Mutational series of a nanobody against a putative pterin-4-alpha-carbinolamine dehydratase

The starting design was a 117-residue nanobody (VHH) modelled against the C-terminal tail and nearby strands and loops of a putative pterin-4-alpha-carbinolamine dehydratase from Actinomycetes. All structures and changes in binding were predicted by computation, and none was measured.

Target sequence: MASDDSATGPRPLDPDEIDAARPTLPLWEWGDGVIRRSVEAPSFPAAIDFVRRVAEVAERRDHHPDIDIRWRTVTLALSTHSAGGLTVLDLESAREYDSLAPEPSV

Starting nanobody sequence: QLQLVESGGGLVQAGGSMRLSCAASGFSGTHVVGWHRQAPGKQRELVAKILGYKTRYDDSVKGRFTISRDNTKNTVYLQMNSLKVEDTAVYYCAARVVTAFINRLYWGQGTQVTVSS

Predicted structure:
Amino acid sequence: MASDDSATGPRPLDPDEIDAARPTLPLWEWGDGVIRRSVEAPSFPAAIDFVRRVAEVAERRDHHPDIDIRWRTVTLALSTHSAGGLTVLDLESAREYDSLAPEPSV
Amino acid sequence: QLQLVESGGGLVQAGGSMRLSCAASGFSGTHVVGWHRQAPGKQRELVAKILGYKTRYDDSVKGRFTISRDNTKNTVYLQMNSLKVEDTAVYYCAARVVTAFINRLYWGQGTQVTVSS
């Protein structure tokens, strides 16, 4: 779903690379060749603003997540469909999305 | 269902050290974890929180307290050094879990820390 790679895009990550990358993205759930993160915004308009910023990054990187919006909770899912799994594009995108995400309260 | 269990509290002399643990069971998904404290007659206040690798501290504990996480044990720690009588409080672990379907705040039962002069 979240893929826009050219035929010369990066190769899929092997299991060792996935194991090494997983602890660097602790806010993302990993499984089945996809990484997902759910982000709570303080309001619905703030959730939409976050999605707009995600869209700007996705266009610049030519690599687009699946985006699910439920009220003020936004879920991003990243995969490189043309590679059949996760690639460095997914990891790089996830790191940038982490920098945009509002901090949850605790 | 996420359950949080605090441990490690007790009596310590001023200037001493103590480490609190917050063990999580039943957890799945991404969450932020924080330590709160409530002194007698005061409101509960956030002392420290950890989100991924990012940590934040209340000014009253900076340089003395360290929050950390061991993902292999699903446990969050609060290392408390240079303890002061003013640190006396019940300490609570809290975690917020956010998924596509859940946004929920969970609390532990608390552990007493008493700092004697």
């Amino acid at each position: 779903m979240a893929s826009d790679d050219s035929a010369t895009g990066p190769r899929p990550l092997d299991p060792d690379e996935i194991d090494a990358a997983r602890p660097t993205l602790p806010l993302w759930e990993w499984g089945d060749g996809v990484i997902r993160r759910s982000v709570e915004a303080p309001s619905f308009p703030a959730a939409i603003d976050f999605v707009r910023r995600v869209a700007e990054v996705a266009e610049r990187r030519d690599h687009h997540p699946d985006i699910d919006i439920r009220w003020r909770t936004v879920t991003l899912a990243l995969s490189t469909h043309s590679a059949g799994g996760l690639t460095v594009l997914d990891l790089e995108s996830a790191r940038e999305y982490d920098s945009l995400a509002p901090e949850p309260s605790v | 269902q996420l359950q949080l269990v605090e441990s490690g509290g007790g009596l310590v002399q001023a200037g001493g050290s103590m480490r609190l643990s917050c063990a999580a069971s039943g957890f799945s998904g991404t969450h932020v974890v924080g330590w709160h404290r409530q002194a007698p007659g005061k409101q509960r206040e956030l002392v420290a929180k950890i989100l991924g690798y990012k940590t934040r501290y209340d000014d009253s504990v900076k340089g003395r307290f360290t929050i950390s996480r061991d993902n292999t044990k699903n446990t969050v720690y609060l290392q408390m050094n240079s303890l002061k009588v003013e640190d006396t409080a019940v300490y609570y672990c809290a975690a917020r879990v956010v998924t596509a379907f859940i946004n929920r705040l969970y609390w532990g039962q608390g552990t007493q820390v008493t700092v004697s002069s």

Numbering was sequential along each chain, without an antibody scheme. Binder residues Val32, His36, Lys49, Leu51, Arg96 and Leu105 surrounded the target's tail, Glu103 to Val106, and binder Lys49, Lys54 and Arg56 formed salt bridges with target Glu103. CDR1 met target Leu27 and Glu29, while CDR3 extended over target Ser38, Glu40 and Arg70. Each step was made on the best design so far, termed the baseline, and compared with it.

Step 1. Y53V replaced a CDR2 tyrosine that hydrogen-bonded to the backbone of target Pro23 and rested on target Pro26. Against the target, the mutation made for an essentially unchanged binder in the prediction, and it was not kept. Val53 had no stable contact, suggesting that the tyrosine's interactions had brought little net benefit.

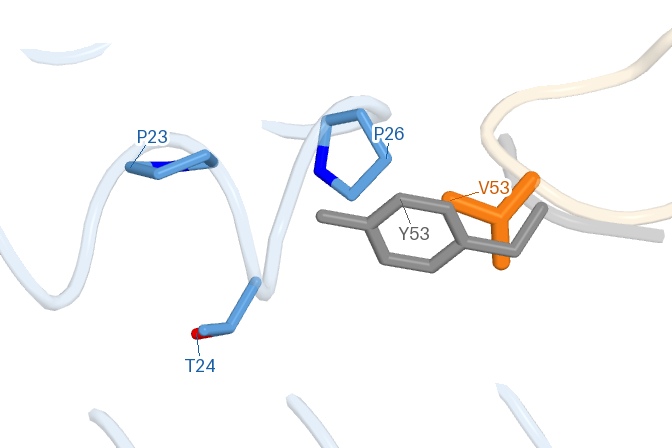
Y53V near target Pro23, Thr24 and Pro26, with the old side chain in gray, the new one in orange and target residues in blue. These views use one predicted model apiece and draw its polar contacts as dashes; the text follows the consensus of the predictions, so the two can differ.

Step 2. R96G removed a CDR3 arginine that hydrogen-bonded to both the backbone and side chain of target Ser105. In short, much worse binding was predicted. The variant could not be placed reliably on the target. Glycine has no side chain to reach the tail, and it may also have loosened CDR3.

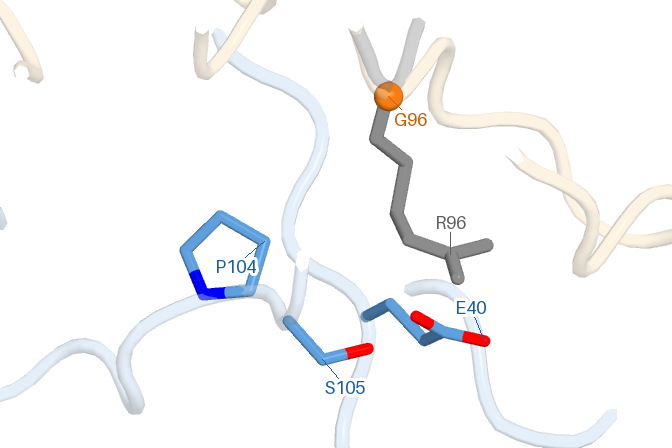
R96G laid onto the baseline pose, with target Glu40, Pro104 and Ser105.

Step 3. G34M added a long side chain at the end of CDR1, where glycine only grazed target Val106. The variant was expected to bind far more weakly than the baseline. No dependable complex emerged. Methionine probably filled the space that glycine had left for the target's terminal valine.

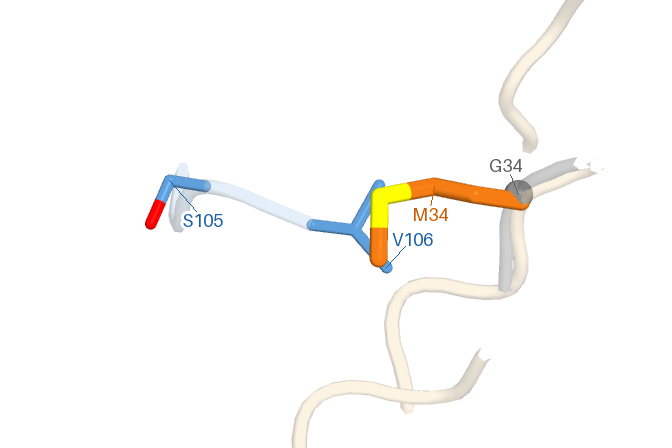
G34M laid onto the baseline pose, with target Ser105 and Val106.

Step 4. V98D changed a CDR3 valine that lay against target Ser38 and Glu40. Once it was made, the predicted interaction was severely undermined, and the binding geometry became uncertain. A carboxylate here would plausibly be costly to bury and be repelled by target Glu40.

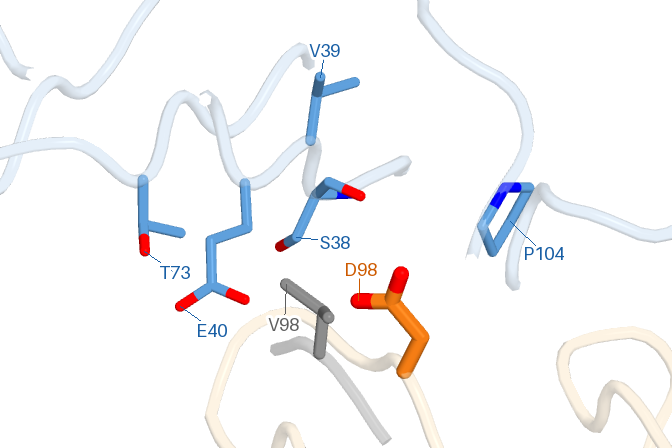
V98D with target Ser38, Val39, Glu40, Thr73 and Pro104.

Step 5. R96M and L105Y together replaced the CDR3 arginine bonded to target Ser105 and the CDR3 leucine touching target Val106. This binder was computed to be a far weaker candidate than the baseline, with no well-defined placement. Losing the arginine's hydrogen bonds may have sufficed, given step 2, but the tyrosine's effect could not be separated.

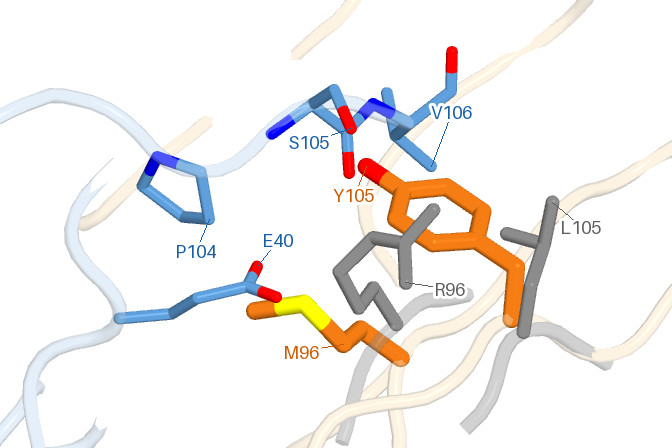
R96M and L105Y laid onto the baseline pose, with target Glu40, Pro104, Ser105 and Val106.

Step 6. G52F in CDR2 and T99R in CDR3 altered a glycine that brushed target Pro26 and Leu27 and a threonine that brushed target Ser38 and Thr73. The pair made for a worse predicted binder. Phe52 settled against target Pro23 and Pro26, and Arg99 made a backbone hydrogen bond to target Ser38. Binder Ala100 gained contacts with target Glu29 and Arg36, and binder Phe101 with target Asp68. However, binder Leu51, Tyr53 and Lys54 lost contacts with target Pro104, Pro26 and Glu103, respectively. The CDR2 losses may have outweighed the gains, although neither mutation could be blamed individually.

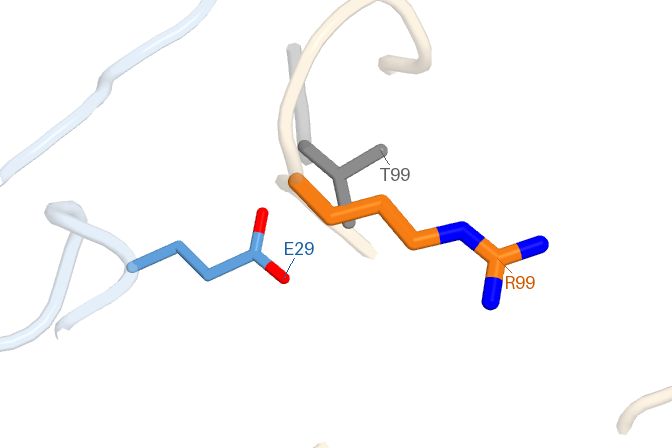
T99R near target Glu29, with the baseline laid onto the variant's pose.

Step 7. R96H put histidine in place of the arginine that held target Ser105. The likely result was much worse binding, and no trustworthy bound structure was obtained. Histidine can form hydrogen bonds but is shorter and mostly neutral. Together with the glycine and methionine variants, this suggested a need for arginine's reach and charge near the tail and target Glu40.

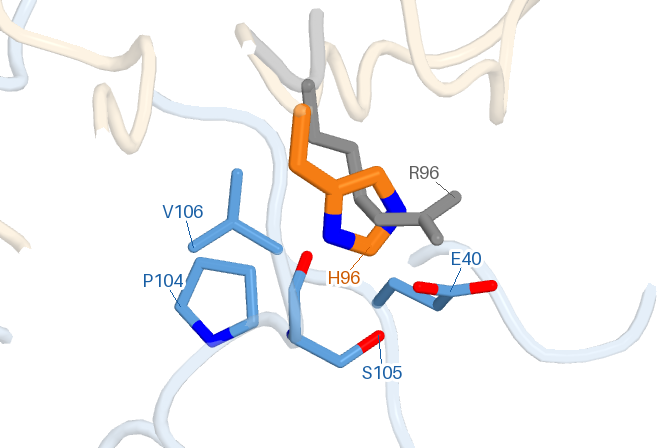
R96H laid onto the baseline pose, with target Glu40, Pro104, Ser105 and Val106.

Step 8. Y53D introduced an acid in place of the tyrosine contacting target Pro23 and Pro26. The variant was expected to bind more strongly and became the baseline. Asp53 had no persistent target contact. Binder Lys49 gained a hydrogen bond to the backbone of target Pro104, while binder Lys54 lost its salt bridge and binder Arg96 its packing against target Ser105. Since valine had been neutral, removing the ring was an insufficient explanation. Aspartate may have suited the CDR2 turn, but the contacts did not establish a cause.

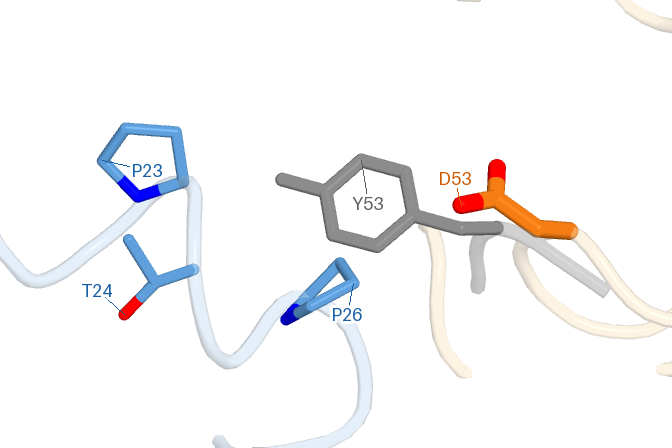
Y53D with target Pro23, Thr24 and Pro26.

Step 9. S28R and G29K added two positive charges to CDR1. In the baseline, Ser28 had no regular partner and Gly29 only skimmed target Pro26 and Leu27. With both in place, the modelled interaction was strengthened, and the pair was carried forward. Arg28 lightly touched target Glu29, Lys29 leaned on target Pro26, and binder Arg96 gained packing against target Glu40. Attraction to the acidic target plausibly helped, although this step alone could not divide the credit.

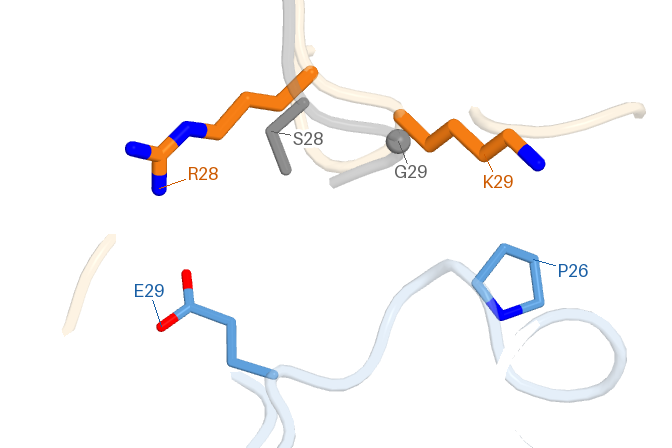
S28R and G29K with target Pro26 and Glu29.

Step 10. N103D converted the CDR3 asparagine hydrogen-bonded to target Glu40 into an acid. This binder was predicted to be a weaker candidate than the baseline. Asp103 sat close to the same glutamate, so a side chain of almost identical shape had apparently traded a hydrogen bond for charge repulsion.

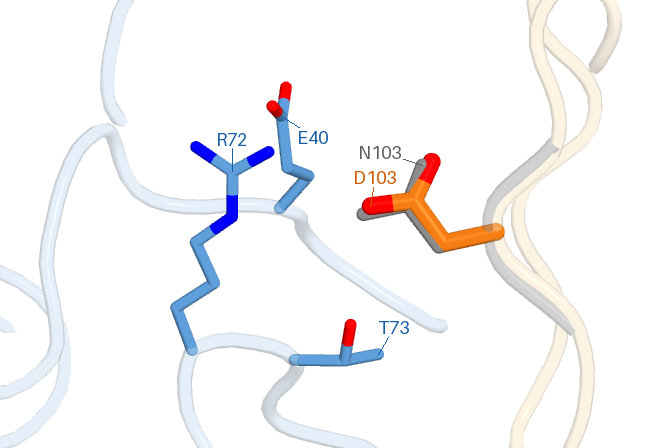
N103D with target Glu40, Arg72 and Thr73.

Step 11. R56Y and A94W replaced the CDR2 arginine paired with target Glu103 and an alanine at the base of CDR3 that just reached target Val106. They made for a far worse binder in the prediction, with no reliable orientation on the target. Loss of the salt bridge, crowding of the terminal valine by tryptophan, or both could have been responsible.

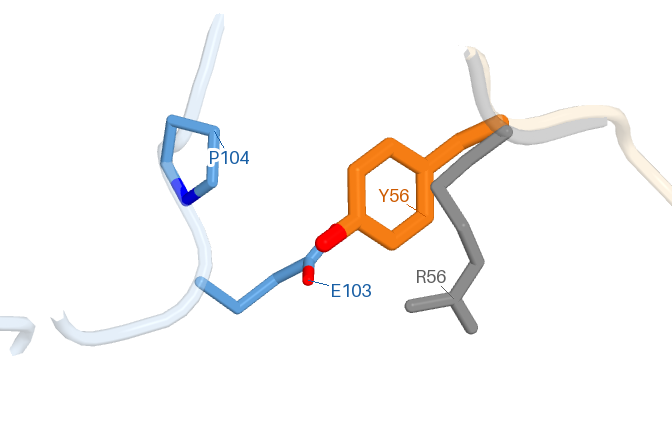
R56Y laid onto the baseline pose, with target Glu103 and Pro104.

Step 12. K29H exchanged the CDR1 lysine resting on target Pro26. In brief, binding was predicted to stay about the same, and lysine was retained. His29 also lay against the proline, while binder Ala100 lost contact with target Thr75. A full positive charge at binder position 29 therefore seemed unnecessary.

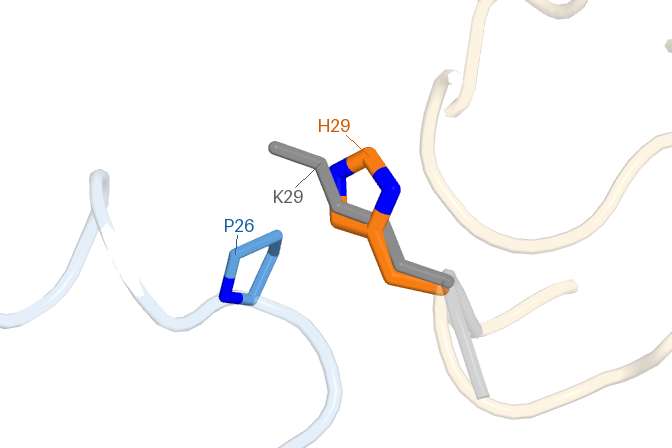
K29H with target Pro26.

Step 13. L51M and N103R changed the CDR2 leucine lying on target Leu27 and Pro104 and the CDR3 asparagine bonded to target Glu40. Much weaker binding than the baseline was expected for this variant, whose placement was uncertain. Arginine might have been too long for the site despite its complementary charge, or flexible methionine might have fitted poorly; neither was tested alone.

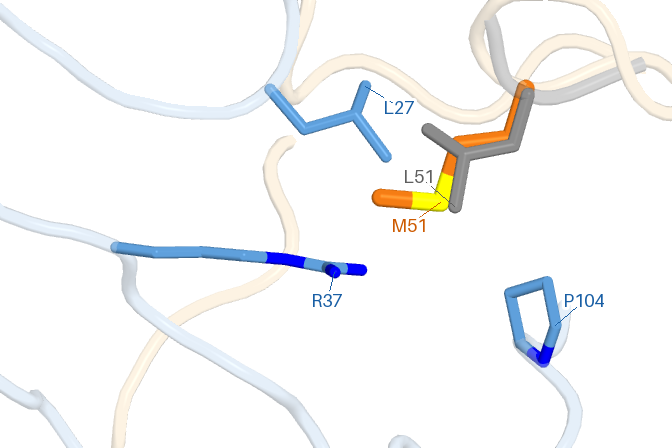
L51M laid onto the baseline pose, with target Leu27, Arg37 and Pro104.

Step 14. V32W enlarged the CDR1 valine nestled against target Pro104 and Val106. After this mutation, the computed interaction was greatly weakened, and no convincing complex remained. The indole ring was probably too large to leave the tail seated.

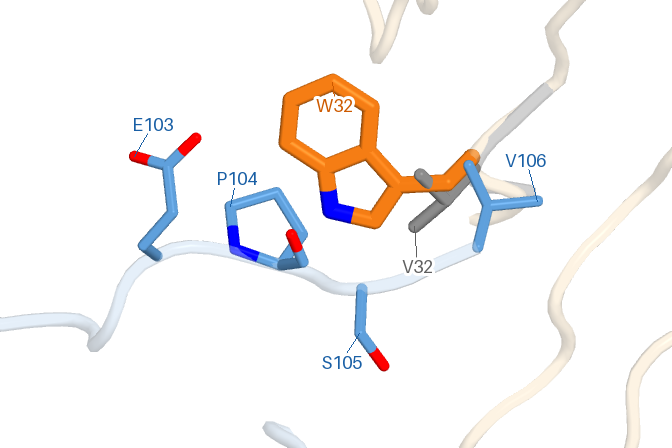
V32W laid onto the baseline pose, with target Glu103 through Val106.

Step 15. R28I replaced the CDR1 arginine in marginal contact with target Glu29. The resulting binder was a weaker predicted candidate than the baseline. Ile28 found no lasting partner, and binder Arg96 lost its packing against target Glu40. Arg28 thus appeared to matter more than its light contact implied, perhaps because opposite charges attract without close packing.

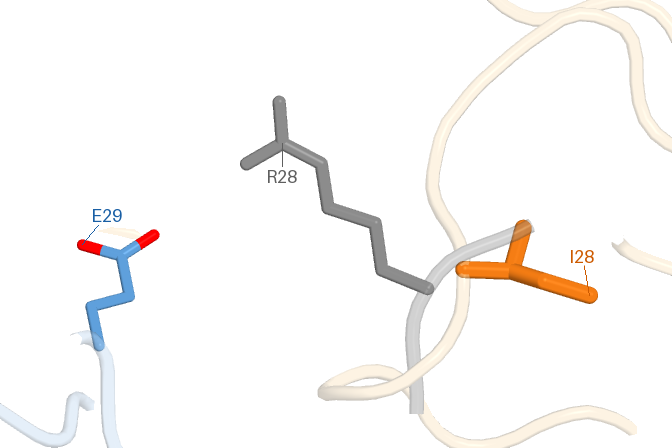
R28I with target Glu29.

Step 16. R56K and A95D altered the CDR2 arginine bridged to target Glu103 and a CDR3 alanine at the edge of target Val106. Together they made for a much worse predicted binder that could not be positioned with confidence. Lysine preserved the charge, making an acid beside the hydrophobic terminal valine the more natural suspect, but a specific need for arginine was not excluded.

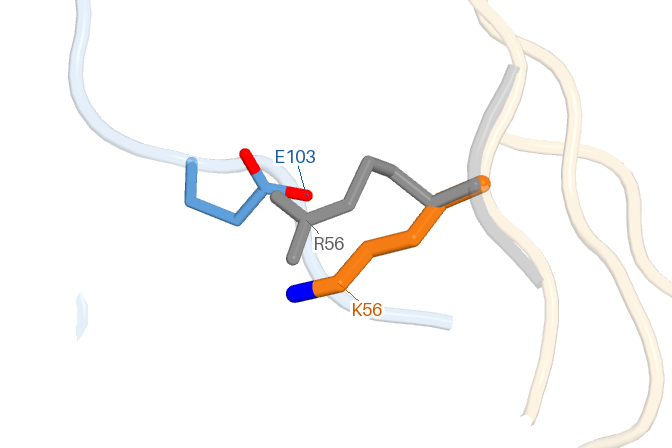
R56K laid onto the baseline pose, with target Glu103.

Step 17. K29S and L105V shortened the CDR1 lysine on target Pro26 and the CDR3 leucine on target Val106. The prediction amounted to little or no change, and the baseline stood. Ser29 kept the proline contact and hydrogen-bonded to its backbone. Val105 scarcely reached target Val106, which binder Arg96 now contacted. Either both mutations were tolerated or their effects offset each other.

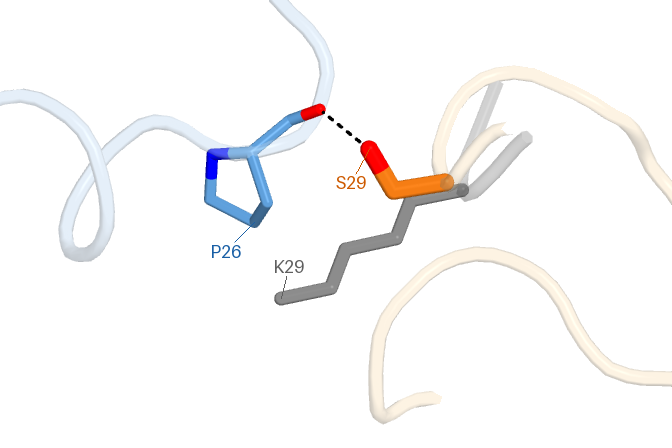
K29S with target Pro26.

Step 18. L51W enlarged the CDR2 leucine that sat against target Leu27 and Pro104. The variant was expected to bind more strongly and was adopted as the baseline. Trp51 kept both contacts and extended to target Glu103, while binder Thr30 gained a hydrogen bond and packing with target Glu29. The broad ring probably covered this largely nonpolar patch more fully.

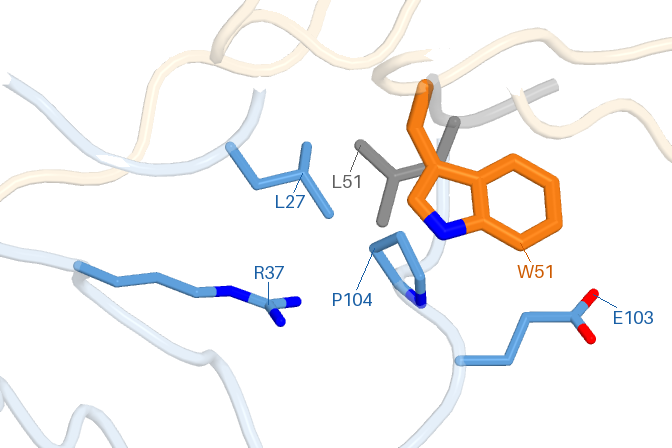
L51W with target Leu27, Arg37, Glu103 and Pro104.

Step 19. G34M and W51Y replaced the glycine bordering target Val106 and the tryptophan spanning target Leu27, Glu103 and Pro104. Once both were made, the predicted interaction was sharply undermined, leaving no credible bound arrangement. G34M alone had done similar damage in step 3 and probably sufficed here, so the suitability of Tyr51 remained unknown.

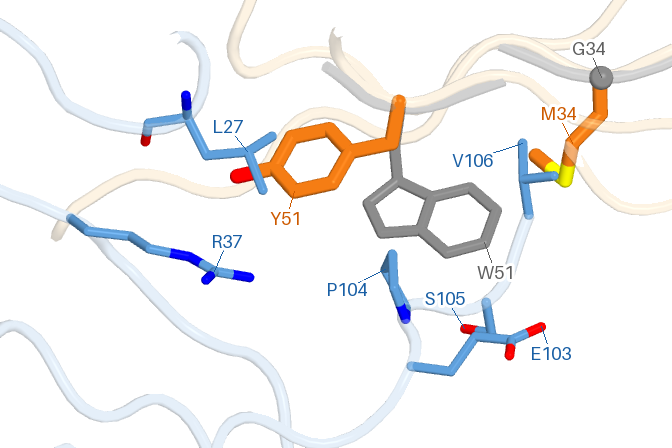
G34M and W51Y laid onto the baseline pose, with target Leu27, Arg37 and Glu103 through Val106.

The best design in the series was that of step 18, carrying S28R, G29K, L51W and Y53D. It was predicted to bind far better than the starting design. In its confidently modelled complex, binder Arg28 and Arg96 formed salt bridges with target Glu29 and Glu40, respectively.

Final nanobody sequence: QLQLVESGGGLVQAGGSMRLSCAASGFRKTHVVGWHRQAPGKQRELVAKIWGDKTRYDDSVKGRFTISRDNTKNTVYLQMNSLKVEDTAVYYCAARVVTAFINRLYWGQGTQVTVSS

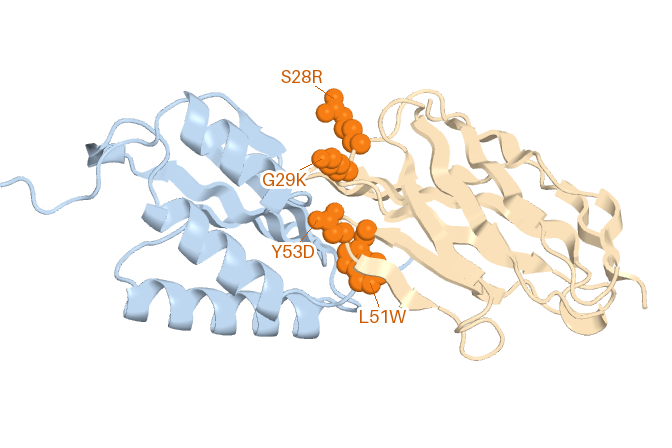
The final complex, with the target in pale blue, the binder in pale orange and side chains differing from the start as orange spheres.

Overall, the predictions favored a binder that enclosed the target's tail without crowding it. This meant compact Val32 and Gly34 beside target Val106, a broad Trp51 over target Leu27 and Pro104, and Arg96 bonded to target Ser105. Binder His36 and Lys49 also held the tail but were never varied. The favored design met the target's acids with basic or hydrogen-bonding side chains: Arg28 at target Glu29, Lys49 and Arg56 at target Glu103, and Arg96 and Asn103 at target Glu40, alongside the binder's nonpolar Val98. Binder position 29 was permissive, and position 53 did best with aspartate despite its lack of a stable contact. The predictions argued against replacing Arg96, adding bulk at binder positions 32 or 34, and placing acids at binder positions 98 or 103, next to target Glu40.